# Antibody Fv swaps against a DUF7210 domain-containing protein

The target was a bacterial DUF7210 domain-containing protein: MNYKVLSNLKHDGNSYVAGDTLEINEKEGSKLVEIGVLELVEVKVDSEAEAKAKEAKAKVDAAAAEAKAEEEAEAKVKTLEAILEKEVNDLTEQEITILNESIDSLSAESLEKFGAVLKNE

The starting Fv, with VH and VL each numbered sequentially: VH: QVQLVQSGAEMKKPGSSVKVSCKASGGTSSIIKYDWVRQAPGQGLEWMGGIITDFDIIKYAEKFQGRLTITADRATNTAYMELSSLRFEDTAIYYCARRDEDTETGRQKFYWGQGTLVTVSS VL: DIVMTQSPLSLPVTPGEPASISCRSNQSLLSIDGNNYLNWYLQRPGQSPQVLIYFASNRYPGVPDRFSGSGSGTDFTLKISRVEAEDVGVYYCMQRLQYPHTFGPGTKVDIK

The predicted pose of the binder on its target:
């Protein structure tokens, strides 16, 4: 990493003065920054633009997740509607599982119709 | 208006069972559902299971399957839960909750019992 | 199982100020009857929970009109227009669309 020298120093046999640039590893550089001899020369990144891009991506990801959740919800509703139209004896094991999970939202008519497959779970 | 009165606090040893009653005063011709919800000290609410009384439909959360039994007695207007093989982590307040649904209007009524403290200690 | 989350988990408030609590589910709570099967409860210190809102937005009889619920599908909000001292407690959202019924972790509302 690159550092700006703030106070005169020697490193690896070389003399540096304030204003010089010194390239050393992060472990050594951070120690000298801590005591005020070096300053990290950051590549100036537009942190506002970087934060803005990160925020924009998060919004896109959230919108995609929301759209997927809505599609899955519509599919679940349609699946339940199809189950409720069937005769009790025509239900698959998977459909009975779905019906049992949805008991609390069933009408009294549906509870009556499907009671035989609901009572034992 | 329905009121729910639960049985009193219980002190239990590990490995024993507890049965909690929940007596309702009053009622309607609605669909009647009871739920049992517990709350460990300093923790949130946890649904344990429920019963839809007129249809004898009983459901349990998976973690309680095999050691929780929920029943209801229509003659006495009372719901029960029984939890067996008690452990220290079963120390909690156990609430009964009742939901009445009007079959024609969908109107919802909600009631909670006062809670029953069950303490499991050796 | 339907996972319920709430934010914030702790909400210090000044009396007379508004408060807002977010509740989210990992699945839509909208049913074939057009209702969102989402309830809001308040548990005051040392008391049983009491229902405030049912079907996401219906205020239960006797609940002050400063409480309102909104939202649909997976995203729900409870608002208190002007917090009063008696509103201190833990607020839970709960889905009852499918078994097992599941609660959010709760939001502790306290006076700062």

All structures and binding changes here were computed, and none was checked by measurement.

## CDR-H2 and the VL loops

Step 1 tried tyrosine in place of VH Ile57, leucine in place of VL Ile32 and serine in place of VL Leu97; predicted binding dropped. Tyr57 kept isoleucine's contacts with target Ile103 and Leu118 and hydrogen-bonded to Asn100, but VH Lys59 lost its bonds to Asn100 and the Leu118 backbone. The larger ring may have displaced that lysine. The starting Fv remained the working design.

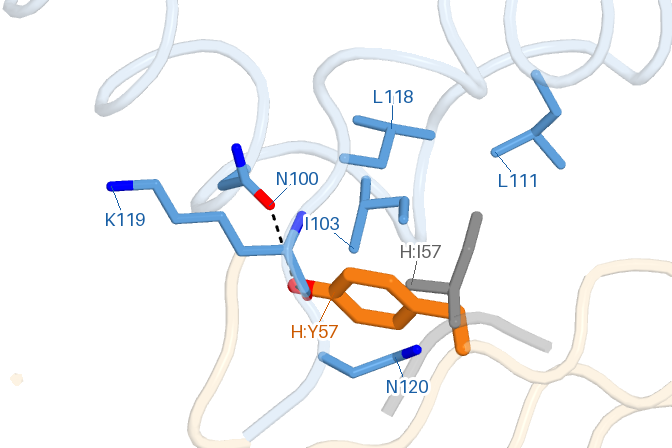
Tyrosine in place of VH Ile57 near target Asn100, Ile103 and Leu118, with the old side chain gray, the new one orange and target residues blue. The close-ups each come from a single predicted structure, whose polar contacts are dashed; the discussion ignores those that don't recur across predictions.

In step 2, leucine in place of VH Ile57, phenylalanine in place of VL Leu30 and threonine in place of VL Ile32 likely left complex formation unaffected. Leu57 preserved the greasy contact with target Ile103 and Leu118, Phe30 only grazed Val77, and the smaller Thr32 let go of Val77. None was kept.

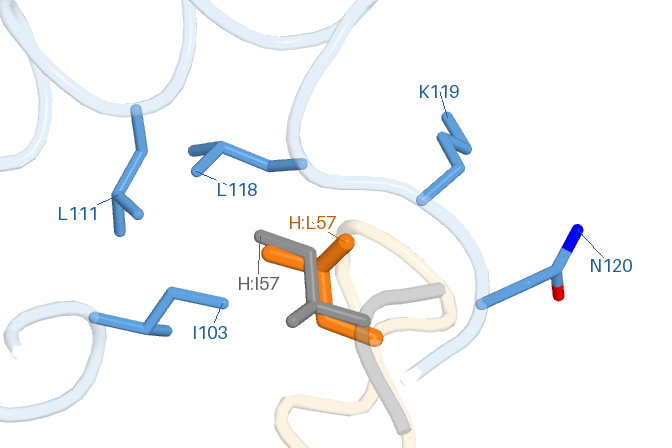
Leucine in place of VH Ile57, beside target Ile103, Leu118 and Lys119.

Step 3 put leucine in place of VH Phe55, tyrosine in place of VL Ile32 and asparagine in place of VL Tyr37, and the predicted outcome was a loss of binding. The original residues had rested against target Leu111 and Glu112, the Val77 to Glu81 stretch, and Ser105, respectively. The variant could not be placed reliably, so the cause stayed uncertain.

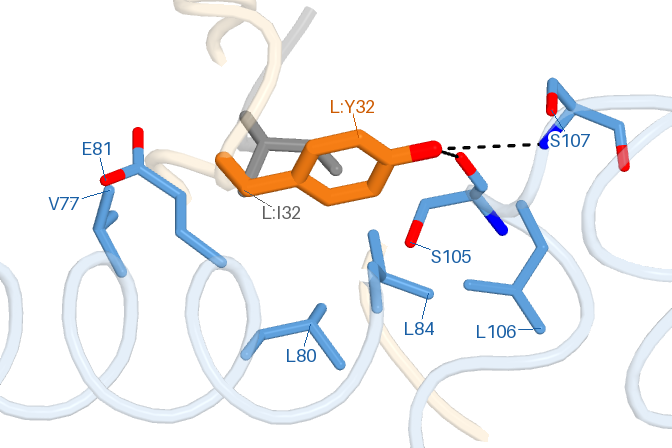
Tyrosine in place of VL Ile32, with target Val77, Leu80 and Glu81.

Step 4 tried tyrosine in place of VH Phe55, leucine in place of VL Arg96 and aspartate in place of VL Leu97; modelled binding held steady. Tyr55 covered target Leu111 and Glu112 as before. The salt bridge from Arg96 to target Asp104 disappeared, while Asp97 formed one with Lys76, perhaps in compensation. The working design stood.

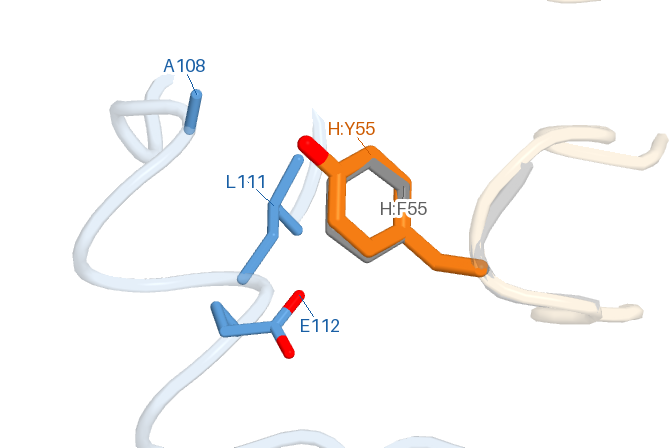
Tyrosine in place of VH Phe55, next to target Ala108, Leu111 and Glu112.

In step 5, methionine in place of VH Ile57, histidine in place of VL Tyr37 and arginine in place of VL Tyr99 likely disfavored complex formation. Met57 additionally reached target Leu111, and His37 stayed against Ser105. Arg99 in VL paired with target Asp104, but the backbone bond to Glu101 vanished, as did the salt bridge from VH Arg99. The new charge may simply have competed with an existing one.

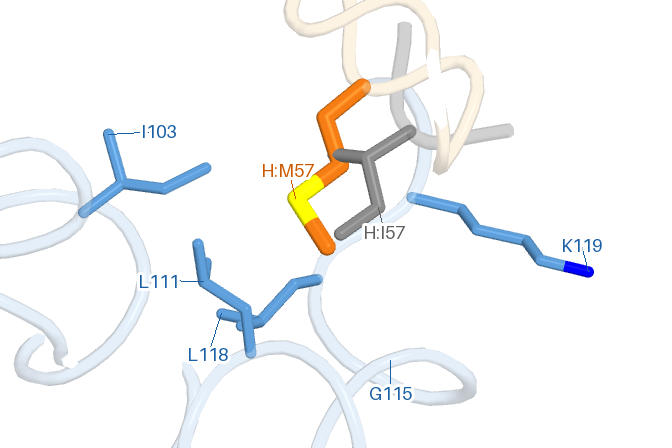
Methionine in place of VH Ile57, among target Ile103, Leu111 and Leu118.

## CDR-H1, CDR-H3 and CDR-L1

Step 6 put aspartate in place of VH Ile31, isoleucine in place of VH Thr103 and alanine in place of VL Asp33, for a predicted loss of binding. No trustworthy pose emerged. Ile31 had leaned on target Ala108, whose methyl group offers a carboxylate nothing, though that explanation is only a guess.

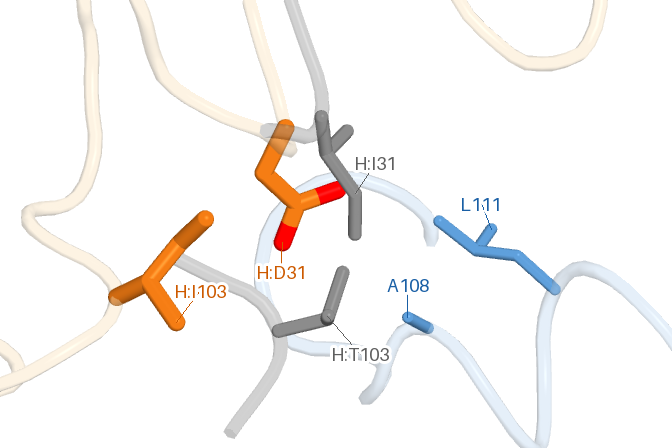
Aspartate in place of VH Ile31 and isoleucine in place of VH Thr103, near target Ala108 and Leu111.

Step 7 tried leucine in place of VH Ile31, valine in place of VH Ile52 and asparagine in place of VL Asp33; predicted binding rose. Position 31 shifted from target Ala108 to the larger hydrophobic side chain of Leu111. Val52 remained marginal, and Asn33 brushed Ser105. Better nonpolar contact, or one less negative charge facing an acidic target, could explain the gain. All three swaps entered the working design.

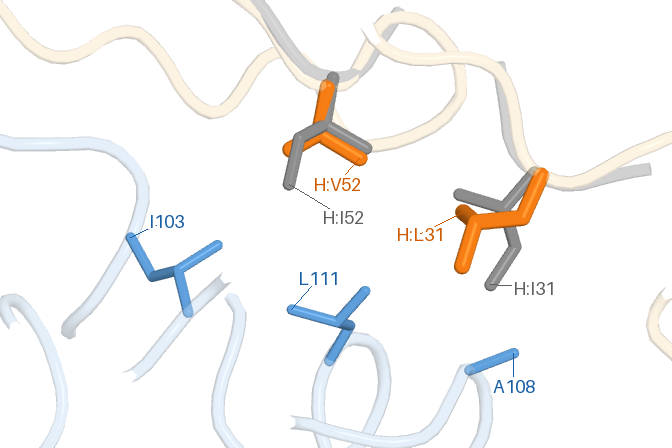
Leucine in place of VH Ile31 and valine in place of VH Ile52, with target Ile103, Ala108 and Leu111.

In step 8, lysine in place of VH Arg99, glycine in place of VL Ser31 and leucine in place of VL Ile32 likely favored complex formation. Lys99 retained the salt bridge to target Asp104 and added a bond to its backbone. Leu32 stayed on target Leu80 and traded Glu81 for Leu84, a more natural hydrophobic partner, while Gly31 hardly engaged. All were carried forward. Leu32 had also appeared in the losing step 1, so it was no guarantee by itself.

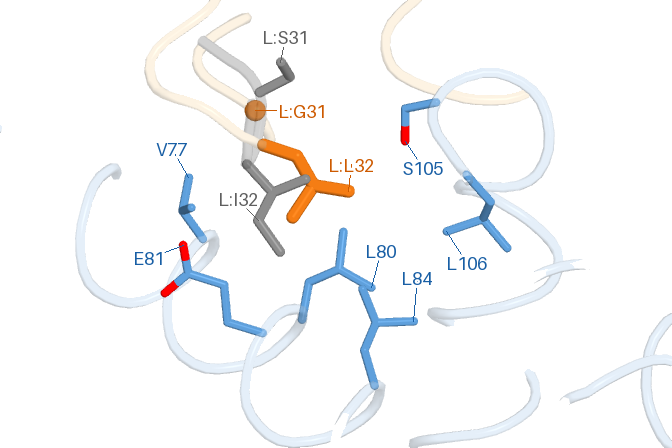
Leucine in place of VL Ile32 and glycine in place of VL Ser31, facing target Val77, Leu80 and Leu84.

Step 9 put arginine in place of VH Lys33, threonine in place of VH Arg107 and histidine in place of VL Gln98, and the computed outcome was a gain in binding. Arg33 kept lysine's hold on target Asp104 and extended its hydrogen bonding to the backbones of Ile103 and Leu106, as a broad guanidinium group can. That plausibly outweighed VH Asp35 now sitting near the like-charged Asp104. His98 lay against target Glu101 as glutamine had, and position 107 made no lasting contact. This became the working design.

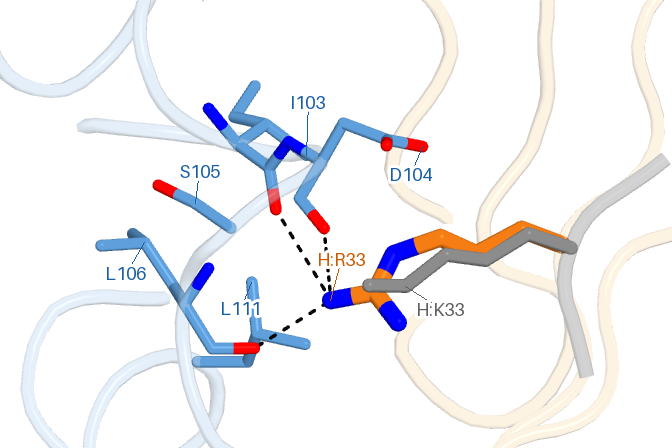
Arginine in place of VH Lys33, beside target Ile103, Asp104 and Leu106.

## CDR-L3 and its surroundings

Step 10 tried asparagine in place of VH Leu31, asparagine in place of VL Tyr99 and threonine in place of VL His101; predicted binding fell sharply. Leu31 had covered target Ala108 and Leu111, Tyr99 had lain over Ile103 and Asp104, and His101 had flanked Asp104. Small polar replacements probably gave up too much surface, but the pose was too uncertain to tell.

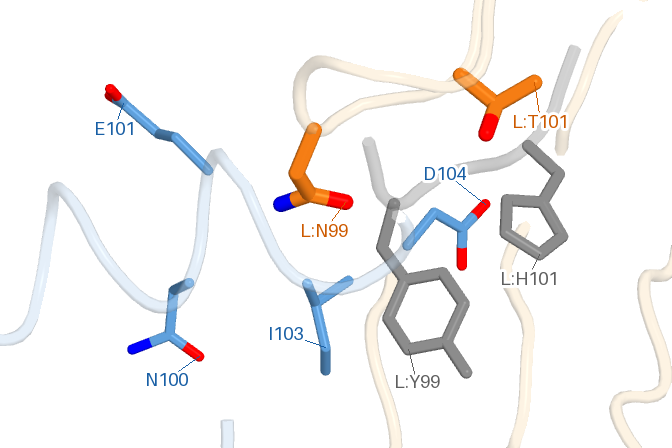
Asparagine in place of VL Tyr99 and threonine in place of VL His101, near target Glu101, Ile103 and Asp104.

In step 11, asparagine in place of VL Arg96 and glycine in place of both VL Leu97 and VL Tyr99 likely disfavored complex formation strongly. Asn96 could not replace the salt bridge to target Asp104, and Gly99 lost both the contact with Ile103 and the backbone bond to Glu101. Two glycines may also have loosened the loop.

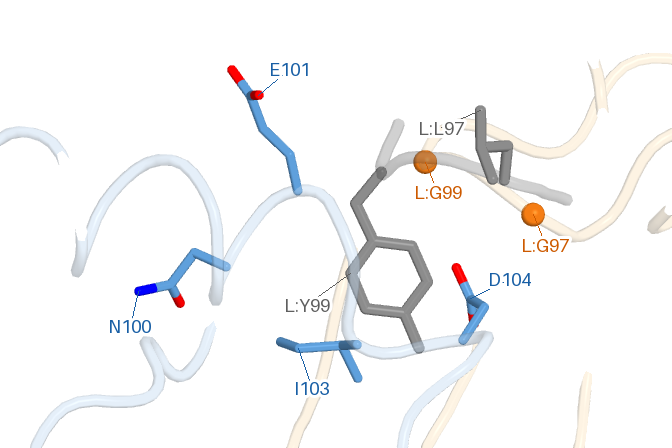
Glycine in place of VL Tyr99 and VL Leu97, with target Glu101, Ile103 and Asp104.

Step 12 put glycine in place of VL Ser28, tyrosine in place of VL Leu32 and histidine in place of VL Arg96, for a large predicted loss of binding. Gly28 lost touch with target Ala73, and Tyr32 left Leu84 for Lys76. His96 offered target Asp104 a hydrogen bond instead of a salt bridge. VH Arg33 also lost its bonds to the target backbone, suggesting that the disturbance spread across both chains.

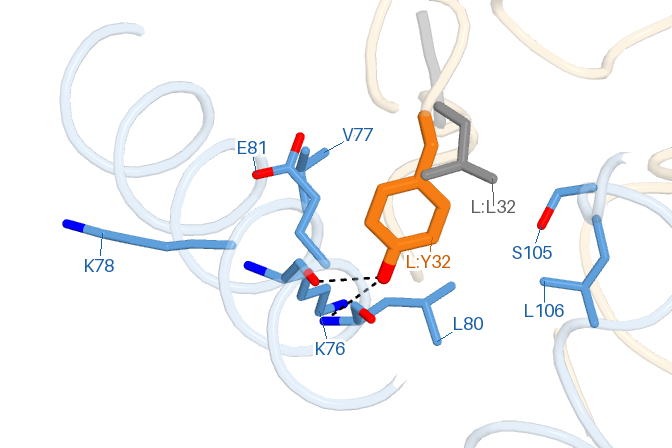
Tyrosine in place of VL Leu32, against target Lys76, Val77 and Leu80.

## CDR-H2 and the neighboring VH loops

Step 13 tried alanine in place of VH Val52, leucine in place of VH Asp56 and aspartate in place of VL Gly31; modelled binding dropped steeply, with no dependable pose. The original residues had only skimmed the target, so their contacts did not explain the result.

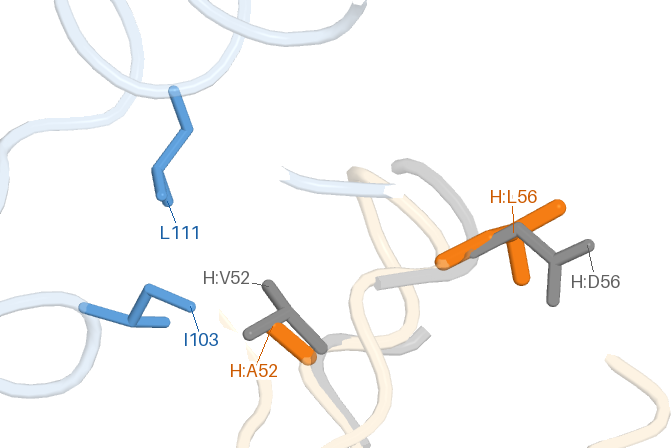
Leucine in place of VH Asp56 and alanine in place of VH Val52, overlaid on the working design's pose near target Ile103 and Leu111.

In step 14, lysine in place of VH Val52, valine in place of VL Leu30 and lysine in place of VL Arg96 likely disfavored complex formation heavily. The arrangement was again unresolved. Lys52 may have brought a charge up against the hydrophobic target Ile103 and Leu111, and the shorter Val30 may have fallen short of Ala73, Glu74 and Val77, which leucine had reached.

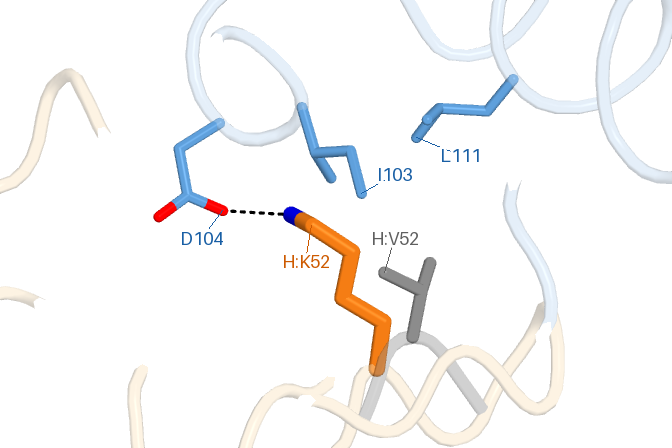
Lysine in place of VH Val52, near target Ile103, Asp104 and Leu111.

Step 15 put leucine in place of VH Val52, asparagine in place of VH Phe55 and phenylalanine in place of VL Leu30, and the predicted outcome was a loss of binding. Leu52 sat more firmly against target Ile103 and Leu111, and Phe30 kept leucine's partners. Asn55, however, left target Ala108 and only grazed Leu111 and Glu112, making the missing ring a reasonable suspect.

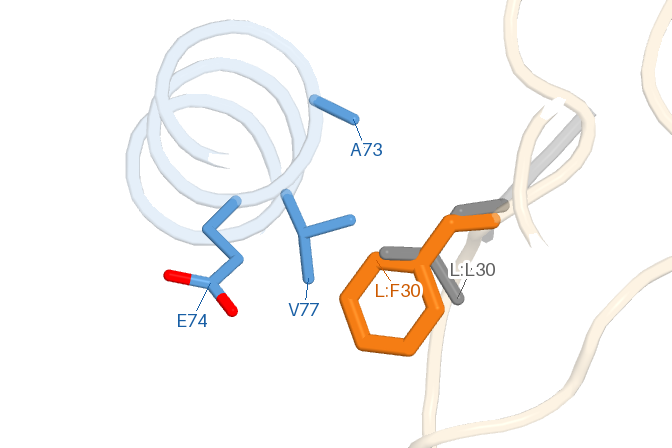
Phenylalanine in place of VL Leu30, alongside target Ala73, Glu74 and Val77.

Step 16 tried tyrosine in place of VH Phe55, isoleucine in place of VL Leu32 and phenylalanine in place of VL His101; computed binding fell markedly. Tyr55, part of the neutral step 4, still covered target Leu111 and Glu112 and bonded to the Ala108 backbone. Ile32 lost target Leu84. Phe101 remained against target Asp104, where a ring lacking histidine's polar nitrogens may have been a poor match.

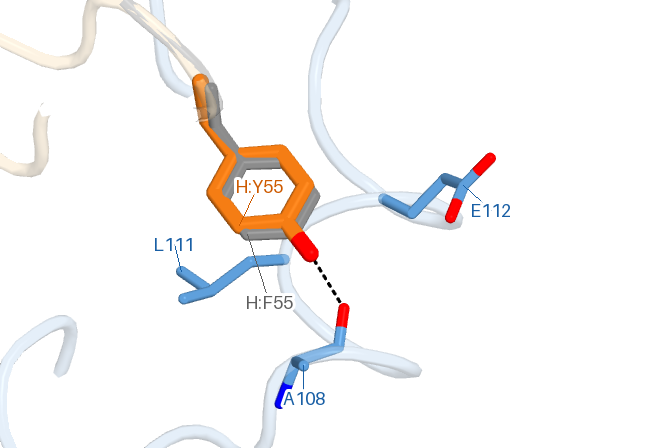
Tyrosine in place of VH Phe55, with target Ala108, Leu111 and Glu112.

In step 17, arginine in place of VH Leu31, arginine in place of VH Lys99 and glutamate in place of VH Gln108 likely disfavored complex formation by a wide margin. Arg31 kept leucine's contacts but put a charge on target Ala108 and Leu111, and Glu108 made no stable contact. Arg99 bound target Asp104 as lysine had, yet VL Arg96 lost its salt bridge there, possibly because the arginines crowded one another.

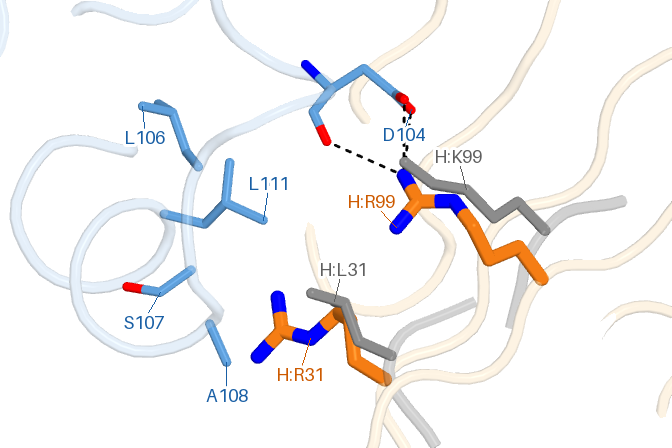
Arginine in place of VH Leu31 and VH Lys99, near target Asp104, Ala108 and Leu111.

## The whole interface

The best design was the one from step 9, carrying the swaps of steps 7, 8 and 9. It had a confidently modelled interface and was predicted to bind far better than the start: VH: QVQLVQSGAEMKKPGSSVKVSCKASGGTSSLIRYDWVRQAPGQGLEWMGGIVTDFDIIKYAEKFQGRLTITADRATNTAYMELSSLRFEDTAIYYCARKDEDTETGTQKFYWGQGTLVTVSS VL: DIVMTQSPLSLPVTPGEPASISCRSNQSLLGLNGNNYLNWYLQRPGQSPQVLIYFASNRYPGVPDRFSGSGSGTDFTLKISRVEAEDVGVYYCMQRLHYPHTFGPGTKVDIK

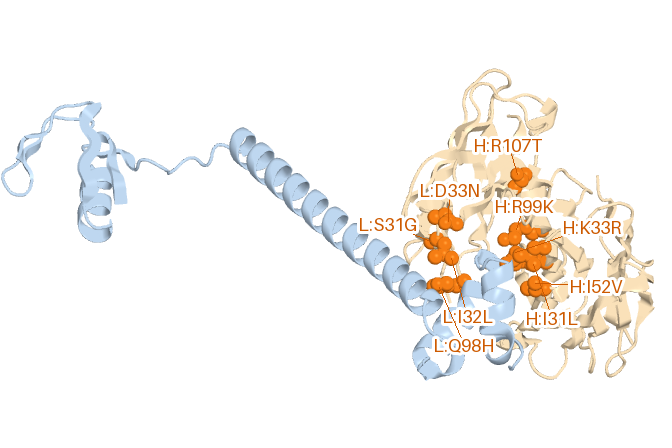
The final complex, with the target pale blue, the binder pale orange and side chains that differ from the start as orange spheres.

Since swaps always came in groups, each single-position preference is an inference. The predictions favored surrounding target Asp104 with positive side chains: arginine at VH 33, which also reached the adjacent backbone, lysine at VH 99 and arginine at VL 96. VL Tyr99 and His101 flanked that site, and VH Lys59 bonded to target Asn100 and the Leu118 backbone.

Elsewhere they favored nonpolar side chains: VH Leu31 and an aromatic ring at VH 55 over target Ala108 and Leu111, isoleucine or leucine at VH 57 on Ile103 and Leu118, and VL Leu30 and Leu32 along the helix from Ala73 to Leu84.

They argued against charged or polar residues at VH 31, lysine at VH 52, small replacements for VH Phe55 or VL Tyr99, tyrosine at VL 32, and still more arginine around target Asp104. Replacing VL Arg96 was tolerated only when VL Asp97 supplied a new salt bridge to target Lys76.